# Mutating a minibinder against ribonuclease P protein component 4

The target was ribonuclease P protein component 4 from Methanococcales.

Target sequence: MKLKKKFLEKSKKVAEERINILMNLAEKESNSGKTERSKNYVLLGKKIAMRMRMPYPKEWKRRICKNCGSFLIYGKNARVRTKAKNYPHVVITCLECNSITRIPIKTAKK

Starting minibinder sequence: SFEAMFEQWPSEEFNRIMKYGSERQREAGMKAEELMMDVMDDPNKRDEAIRKLRELIRKYQDDPEIVSLLNKMIEAIEQ

Predicted structure:
Amino acid sequence: MKLKKKFLEKSKKVAEERINILMNLAEKESNSGKTERSKNYVLLGKKIAMRMRMPYPKEWKRRICKNCGSFLIYGKNARVRTKAKNYPHVVITCLECNSITRIPIKTAKK
Amino acid sequence: SFEAMFEQWPSEEFNRIMKYGSERQREAGMKAEELMMDVMDDPNKRDEAIRKLRELIRKYQDDPEIVSLLNKMIEAIEQ
Repeated sequence: MKLKKKFLEKSKKVAEERINILMNLAEKESNSGKTERSKNYVLLGKKIAMRMRMPYPKEWKRRICKNCGSFLIYGKNARVRTKAKNYPHVVITCLECNSITRIPIKTAKK
Repeated sequence: SFEAMFEQWPSEEFNRIMKYGSERQREAGMKAEELMMDVMDDPNKRDEAIRKLRELIRKYQDDPEIVSLLNKMIEAIEQ
């Protein structure tokens, strides 16, 4: 049995805990309008995940602008609109950097 | 030893500062964390990071909790 695998799993648990703390802070600061501070927490969390060769946690991934790193608070620093004319999809606009993300809506999920 | 360096990082002290600390303390924690990540990315930056951490210690010398955290981060980098 290789002890290296158990060591890596422990390090990933430490990294995951730290990422969650940073993301909670990023959300708090974004809700308070402190956008620069929020982005710094997001950036650091992304650096940890990248260096640990970890996938970013799903619960945080869609709440972060891929272009500028803003923590998205829908209705505050991000606009969300539903489009249905051609195919059902969600249009998310980051108001910090004006990037646009389109997410198809699957009929099995609401 | 990238994973080993991260494991030696003072996680409980950092987490406490970020969760319950003042805004000034959280600023110090963020700067220190970024320096630590720089060393993890490029070990040749070890000496530069230690120098900058010591500058932070001087700036925060009135805060024993931050000084303790920064010294532990230096120890982790030196290993």

All structures here were predicted, and each verdict on binding was computed from them rather than measured.

## Step 1: Trp9 to Met and Phe14 to Gln

The binder's Trp9, in helix 1, and Phe14, in helix 2, both rested against target Arg18. Replacing them with Met and Gln brought a predicted gain, and this design became the running best.

Gln14 still lay against Arg18, while Met9 only grazed it. The arginine gained hydrogen bonds to binder Asn15 and the backbone of binder Ser11. Removing the bulky rings may have let polar groups reach it more easily.

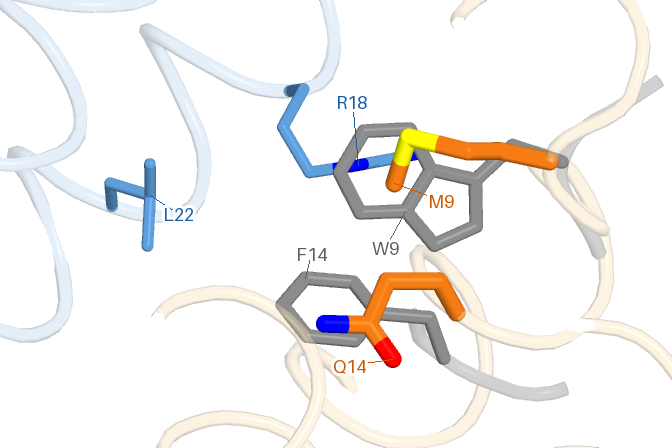
Trp9 to Met and Phe14 to Gln beside target Arg18 and Leu22, with old side chains gray, new ones orange and target residues blue. In every panel, a dashed line is a polar contact in that particular model; the description keeps to bonds found in a majority of the models.

## Step 2: Ser11 to Asp and Lys19 to Gly

Ser11, in a binder loop, hydrogen-bonded to target Arg18, and Lys19, in helix 2, leaned on target Ile21. Mutating them to Asp and Gly was expected to hurt badly, so the running best stayed.

The binder could no longer be placed reliably on the target. Glycine offers no side chain to Ile21 and tends to destabilize helices, but Asp11 may also have disturbed the loop.

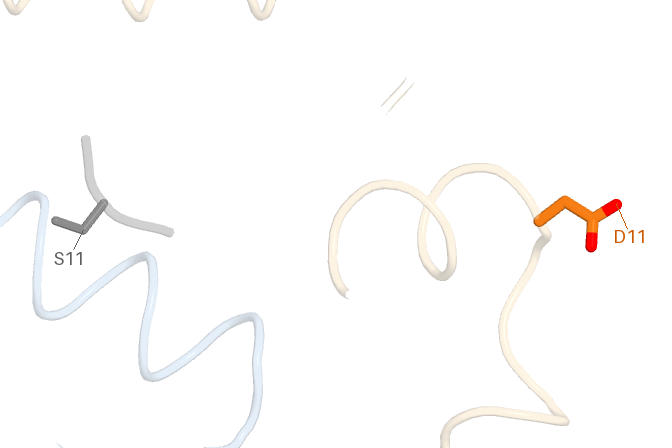
Ser11 to Asp, with the earlier binder overlaid on the new pose and no target residue near enough to draw.

## Step 3: Met30 to Phe

In binder helix 3, Met30 touched target Asn40 and Tyr41. Phenylalanine here was expected to help, and it was carried forward.

Phe30 kept both contacts and also reached target Leu44, while binder Glu33 settled against target Arg18. A broad, rigid ring probably covered this largely nonpolar patch better than flexible methionine did.

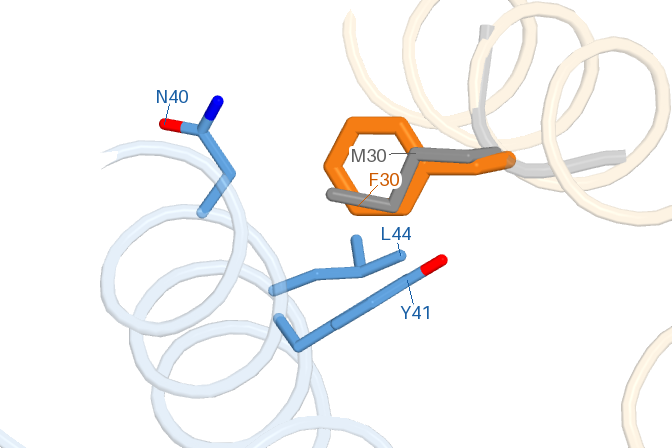
Met30 to Phe with target Asn40, Tyr41 and Leu44.

## Step 4: Phe30 to Asp

The binder's new Phe30, lying against target Asn40, Tyr41 and Leu44, was changed to Asp. The predicted loss was large, and Phe30 remained.

No dependable binding arrangement emerged. Aspartate likely failed to cover Tyr41 and Leu44, and burying its charge there would mean a costly loss of surrounding water.

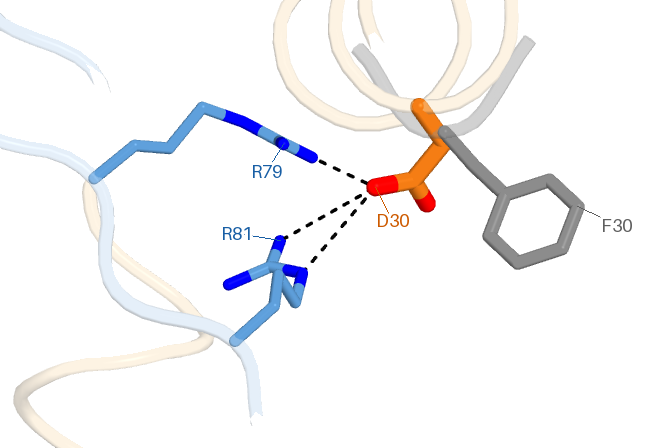
Phe30 to Asp with target Arg79 and Arg81, the earlier binder overlaid on the new pose.

## Step 5: Phe6 to Lys and Glu33 to Gln

Binder Phe6, in helix 1, sat among target Val14, Ala15 and Met52. Glu33, in helix 3, formed a salt bridge with target Arg18 and touched Leu44. Substituting Lys and Gln produced a large predicted loss, and neither was kept.

The binder's position became uncertain. Lysine would bring charge into a hydrophobic patch and glutamine would give up an ion pair, so either could have been responsible.

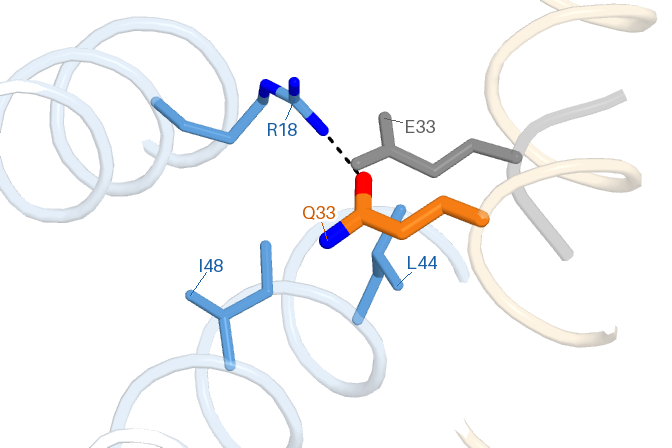
Glu33 to Gln with target Arg18, Leu44 and Ile48.

## Step 6: Pro10 to Gly and Glu27 to Asp

Neither Pro10, in binder helix 1, nor Glu27, in helix 3, touched the target consistently. Changing them to Gly and Asp gave a predicted gain, and both entered the running best.

Asp27 formed a salt bridge with target Arg37. Gly10 brushed target Val14 and Arg18, and the backbone of neighboring Met9 gained a hydrogen bond to Arg18. The benefit may have come from the new ion pair, a freer backbone, or both.

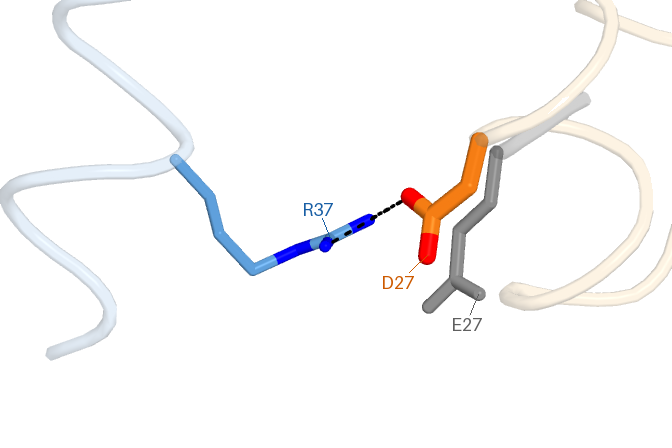
Glu27 to Asp beside target Arg37.

## Step 7: Met18 to Gly and Met37 to Gln

Binder Met18, in helix 2, covered target Leu25 and Tyr41, while Met37, in helix 3, lay across target Leu44, Lys47, Ile48 and Arg51. Gly and Gln in their places were expected to hurt considerably, and both methionines stayed.

Gly18 merely skimmed target Ile21. Gln37 hydrogen-bonded to Arg51 but lost Ile48. The added polar contact apparently could not repay the missing hydrophobic packing, and glycine may also have loosened helix 2.

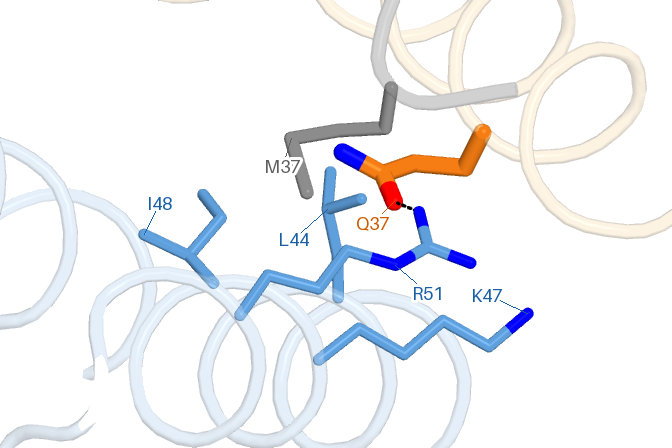
Met37 to Gln with target Leu44, Lys47, Ile48 and Arg51.

## Step 8: Gly10 to Tyr and Asp27 to Trp

Binder Gly10, in faint contact with target Val14 and Arg18, became Tyr, and Asp27, paired with target Arg37, became Trp. A large predicted loss followed, leaving the running best unchanged.

Tyr10 pressed against target Val14 and Ile48, but binder Phe6 lost its hold on Val14 and Ala15, suggesting that the rings competed for space. Trp27 touched Arg37 but could not form a salt bridge.

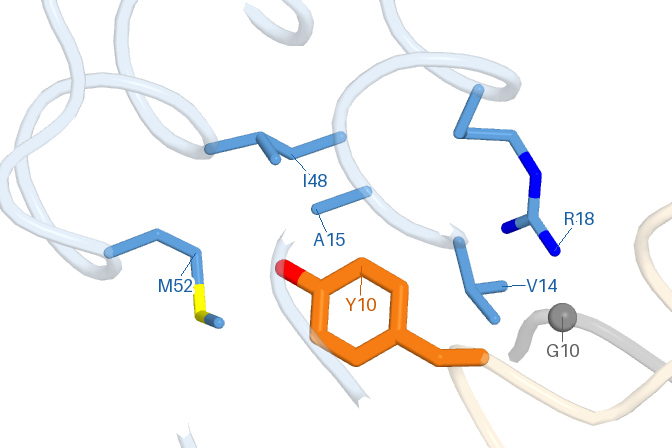
Gly10 to Tyr with target Val14, Ala15, Arg18, Ile48 and Met52.

## Step 9: Arg26 to Glu and Glu33 to Phe

Binder Arg26, in helix 3, touched target Leu25 and sat near the similarly charged Lys28 and Arg37. It became Glu, while binder Glu33, the partner of target Arg18 and Leu44, became Phe. The pair was expected to hurt severely and was dropped.

The prediction did not settle on a trustworthy complex. Reversing the charge at position 26 might have eased repulsion, but any such benefit was outweighed, perhaps by losing the salt bridge to Arg18.

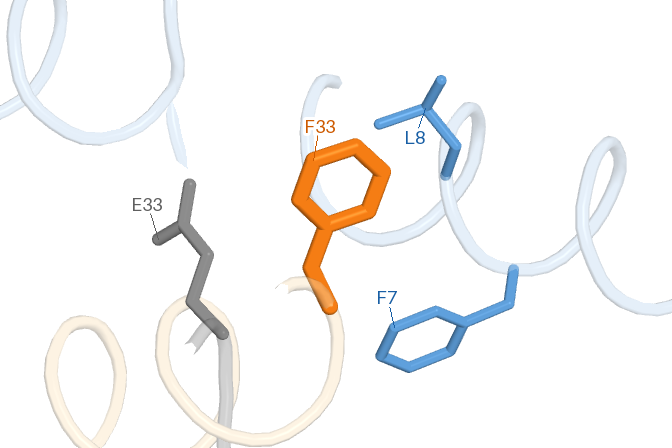
Glu33 to Phe with target Phe7 and Leu8, the earlier binder superimposed on the new pose.

## Step 10: Glu3 to Phe and Glu34 to Asp

Glu3, in binder helix 1, rested on target Phe7, and Glu34, in helix 3, just reached target Leu44. With Phe and Asp there, predicted binding was about the same, and the running best stood.

Phe3 kept the contact with Phe7, and Asp34 made a salt bridge with target Lys47. Exposed ion pairs compete with water, which may explain why this one brought no evident benefit.

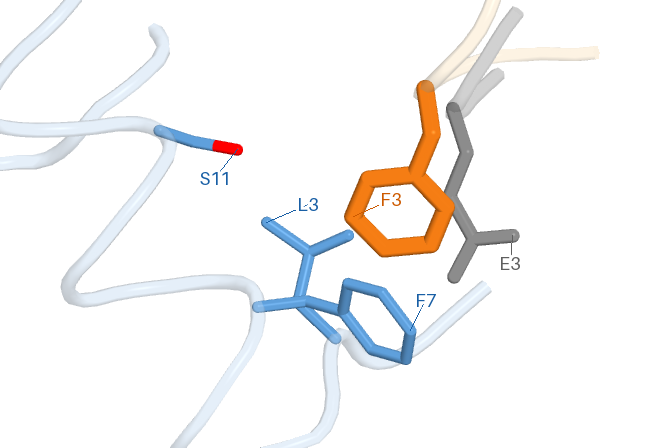
Glu3 to Phe near target Leu3, Phe7 and Ser11.

## Step 11: Glu3 to Ile and Glu33 to Asp

Binder Glu3, against target Phe7, was next mutated to Ile, and Glu33, against target Arg18 and Leu44, was shortened to Asp. The prediction was essentially neutral, so neither was adopted.

Ile3 touched target Phe7 and Leu8. Asp33 preserved both the Arg18 salt bridge and the Leu44 contact, suggesting that charge mattered more than exact length at position 33.

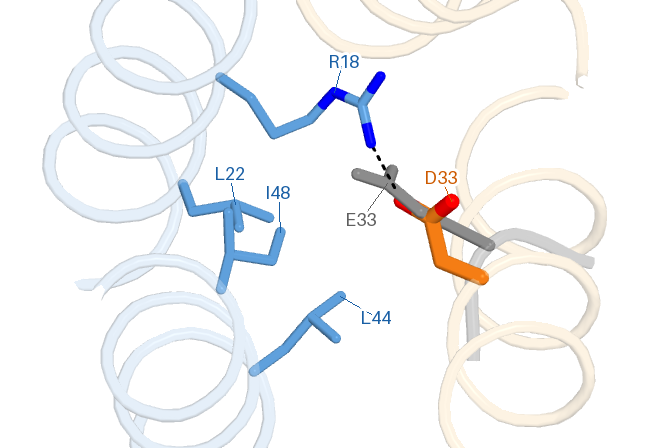
Glu33 to Asp with target Arg18, Leu22, Leu44 and Ile48.

## Step 12: Phe6 to Trp and Glu13 to Leu

Binder Phe6 now nestled against target Ser11, Val14, Ala15 and Met52, whereas Glu13, in helix 2, had no regular partner on the target. Trp and Leu were expected to help, and both joined the running best.

Trp6 retained those contacts and extended to target Ile48, although binder Phe2 eased away from target Arg51. Leu13 still made no lasting contact. Fuller filling of the hydrophobic patch by tryptophan was the likelier explanation, but leucine could have contributed by stabilizing its helix.

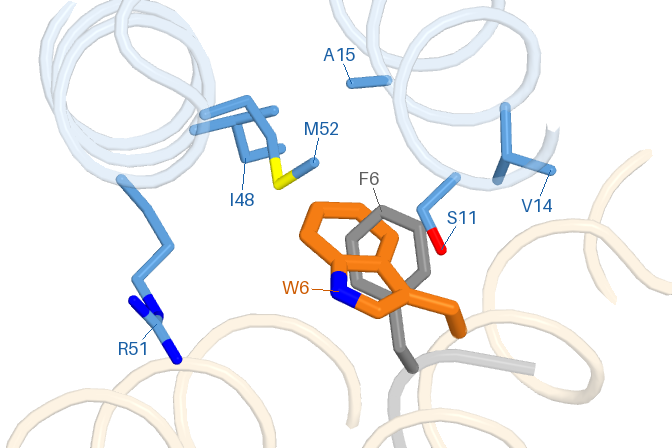
Phe6 to Trp with target Ser11, Val14, Ala15, Ile48, Arg51 and Met52.

## Step 13: Glu7 to Ala

Glu7, in binder helix 1, had no persistent target contact in the running best. Trimming it to Ala led to a predicted loss, so glutamate stayed.

Ala7 lightly touched target Ser11. Nearby contacts shifted, and binder Met9 lost its backbone hydrogen bond to target Arg18. The contacts at position 7 did not explain the result, though longer-range attraction to this lysine-rich target may have weakened.

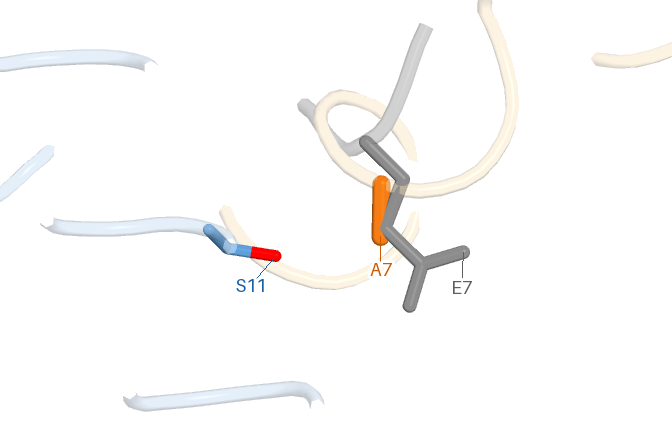
Glu7 to Ala near target Ser11, with the earlier binder overlaid on the new pose.

## Step 14: Asn15 to Ile and Phe30 to Asp

Binder Asn15, in helix 2, hydrogen-bonded to target Glu17 and Arg18, and Phe30 covered target Asn40, Tyr41 and Leu44. Introducing Ile and Asp caused a steep predicted loss, and both were discarded.

The modelled complex was too uncertain to interpret. Isoleucine cannot make side-chain hydrogen bonds, but Asp30 alone had been similarly damaging in step 4, so the effect of Ile15 remained unknown.

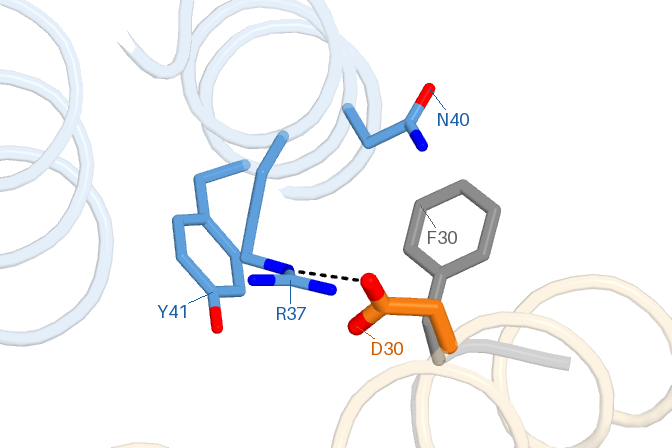
Phe30 to Asp with target Arg37, Asn40 and Tyr41, the earlier binder superimposed on the new pose.

## Step 15: Phe30 to Leu and Glu33 to Asn

Binder Phe30, on target Asn40, Tyr41 and Leu44, became Leu, and Glu33, which met target Arg18 and Leu44, became Asn. Together they were expected to hurt greatly, and the running best held.

Leu30 kept Tyr41 and Leu44 but lost Asn40. Asn33 still touched Leu44 but lacked the salt bridge. Because the similarly sized Asp33 had been tolerated, the missing charge was a plausible cause, though the smaller Leu30 may have shared the blame.

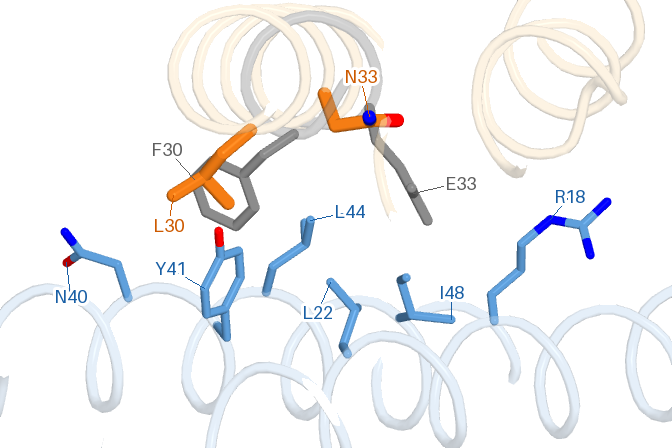
Phe30 to Leu and Glu33 to Asn with target Arg18, Asn40, Tyr41 and Leu44.

## Step 16: Glu33 to Pro and Glu34 to Tyr

Proline replaced binder Glu33, the partner of target Arg18 and Leu44, and tyrosine replaced Glu34, which grazed Leu44. This brought a heavy predicted loss, and neither was carried forward.

No credible placement of the binder was found. Proline would remove the salt bridge and probably distort helix 3, while tyrosine's share could not be separated.

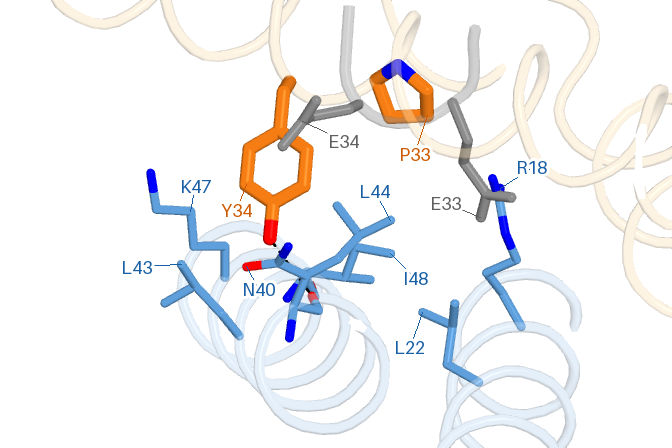
Glu33 to Pro and Glu34 to Tyr with target Arg18, Leu44, Lys47 and Ile48.

## Step 17: Phe2 to Ile

Phe2, at the start of binder helix 1, made only glancing contact with target Arg51. Isoleucine left predicted binding roughly unchanged and was not retained.

Ile2 leaned on target Phe7 instead, probably trading one peripheral contact for another.

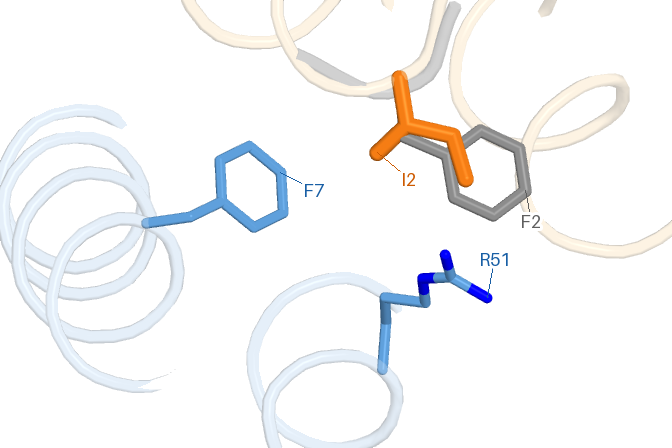
Phe2 to Ile with target Phe7 and Arg51.

## The final design

The overall best came from step 12 and represented a large predicted gain over the start. It carried Phe6 to Trp, Trp9 to Met, Pro10 to Gly, Glu13 to Leu, Phe14 to Gln, Glu27 to Asp and Met30 to Phe.

Final sequence: SFEAMWEQMGSELQNRIMKYGSERQRDAGFKAEELMMDVMDDPNKRDEAIRKLRELIRKYQDDPEIVSLLNKMIEAIEQ

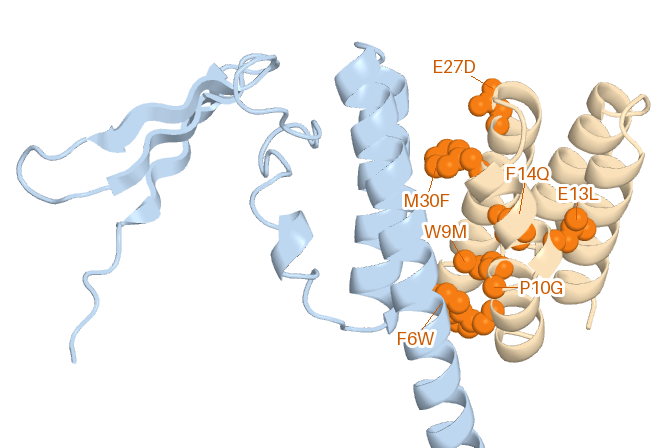
The final complex, with the target pale blue, the binder pale orange and side chains that differ from the start shown as orange spheres.

## What this target wants from a binder

The predictions favored two aromatic anchors on the binder: Trp6 against target Val14, Ala15, Ile48 and Met52, and Phe30 against target Asn40, Tyr41 and Leu44. Only the benefit of Phe30 was isolated by a single mutation. Binder Met18 and Met37 appeared to supply supporting hydrophobic contact, the first on target Leu25 and the second around Leu44 and Ile48.

Around these anchors, the favored design met positive target residues with acids. Binder position 33 accepted Glu or Asp opposite target Arg18, and every variant without that charge fared far worse, although each carried a second mutation. Binder Asn15 and the Met9 backbone added hydrogen bonds to the same arginine. Binder Glu23 and Asp27 paired with target Arg37, and binder Asp38 and Asp41 with target Lys47.

The predictions argued against Asp at binder position 30 and against trimming Glu7 to Ala. Less directly, paired mutations cautioned against charge at position 6, a bulky ring at position 10, glycine at positions 18 and 19, and proline at position 33.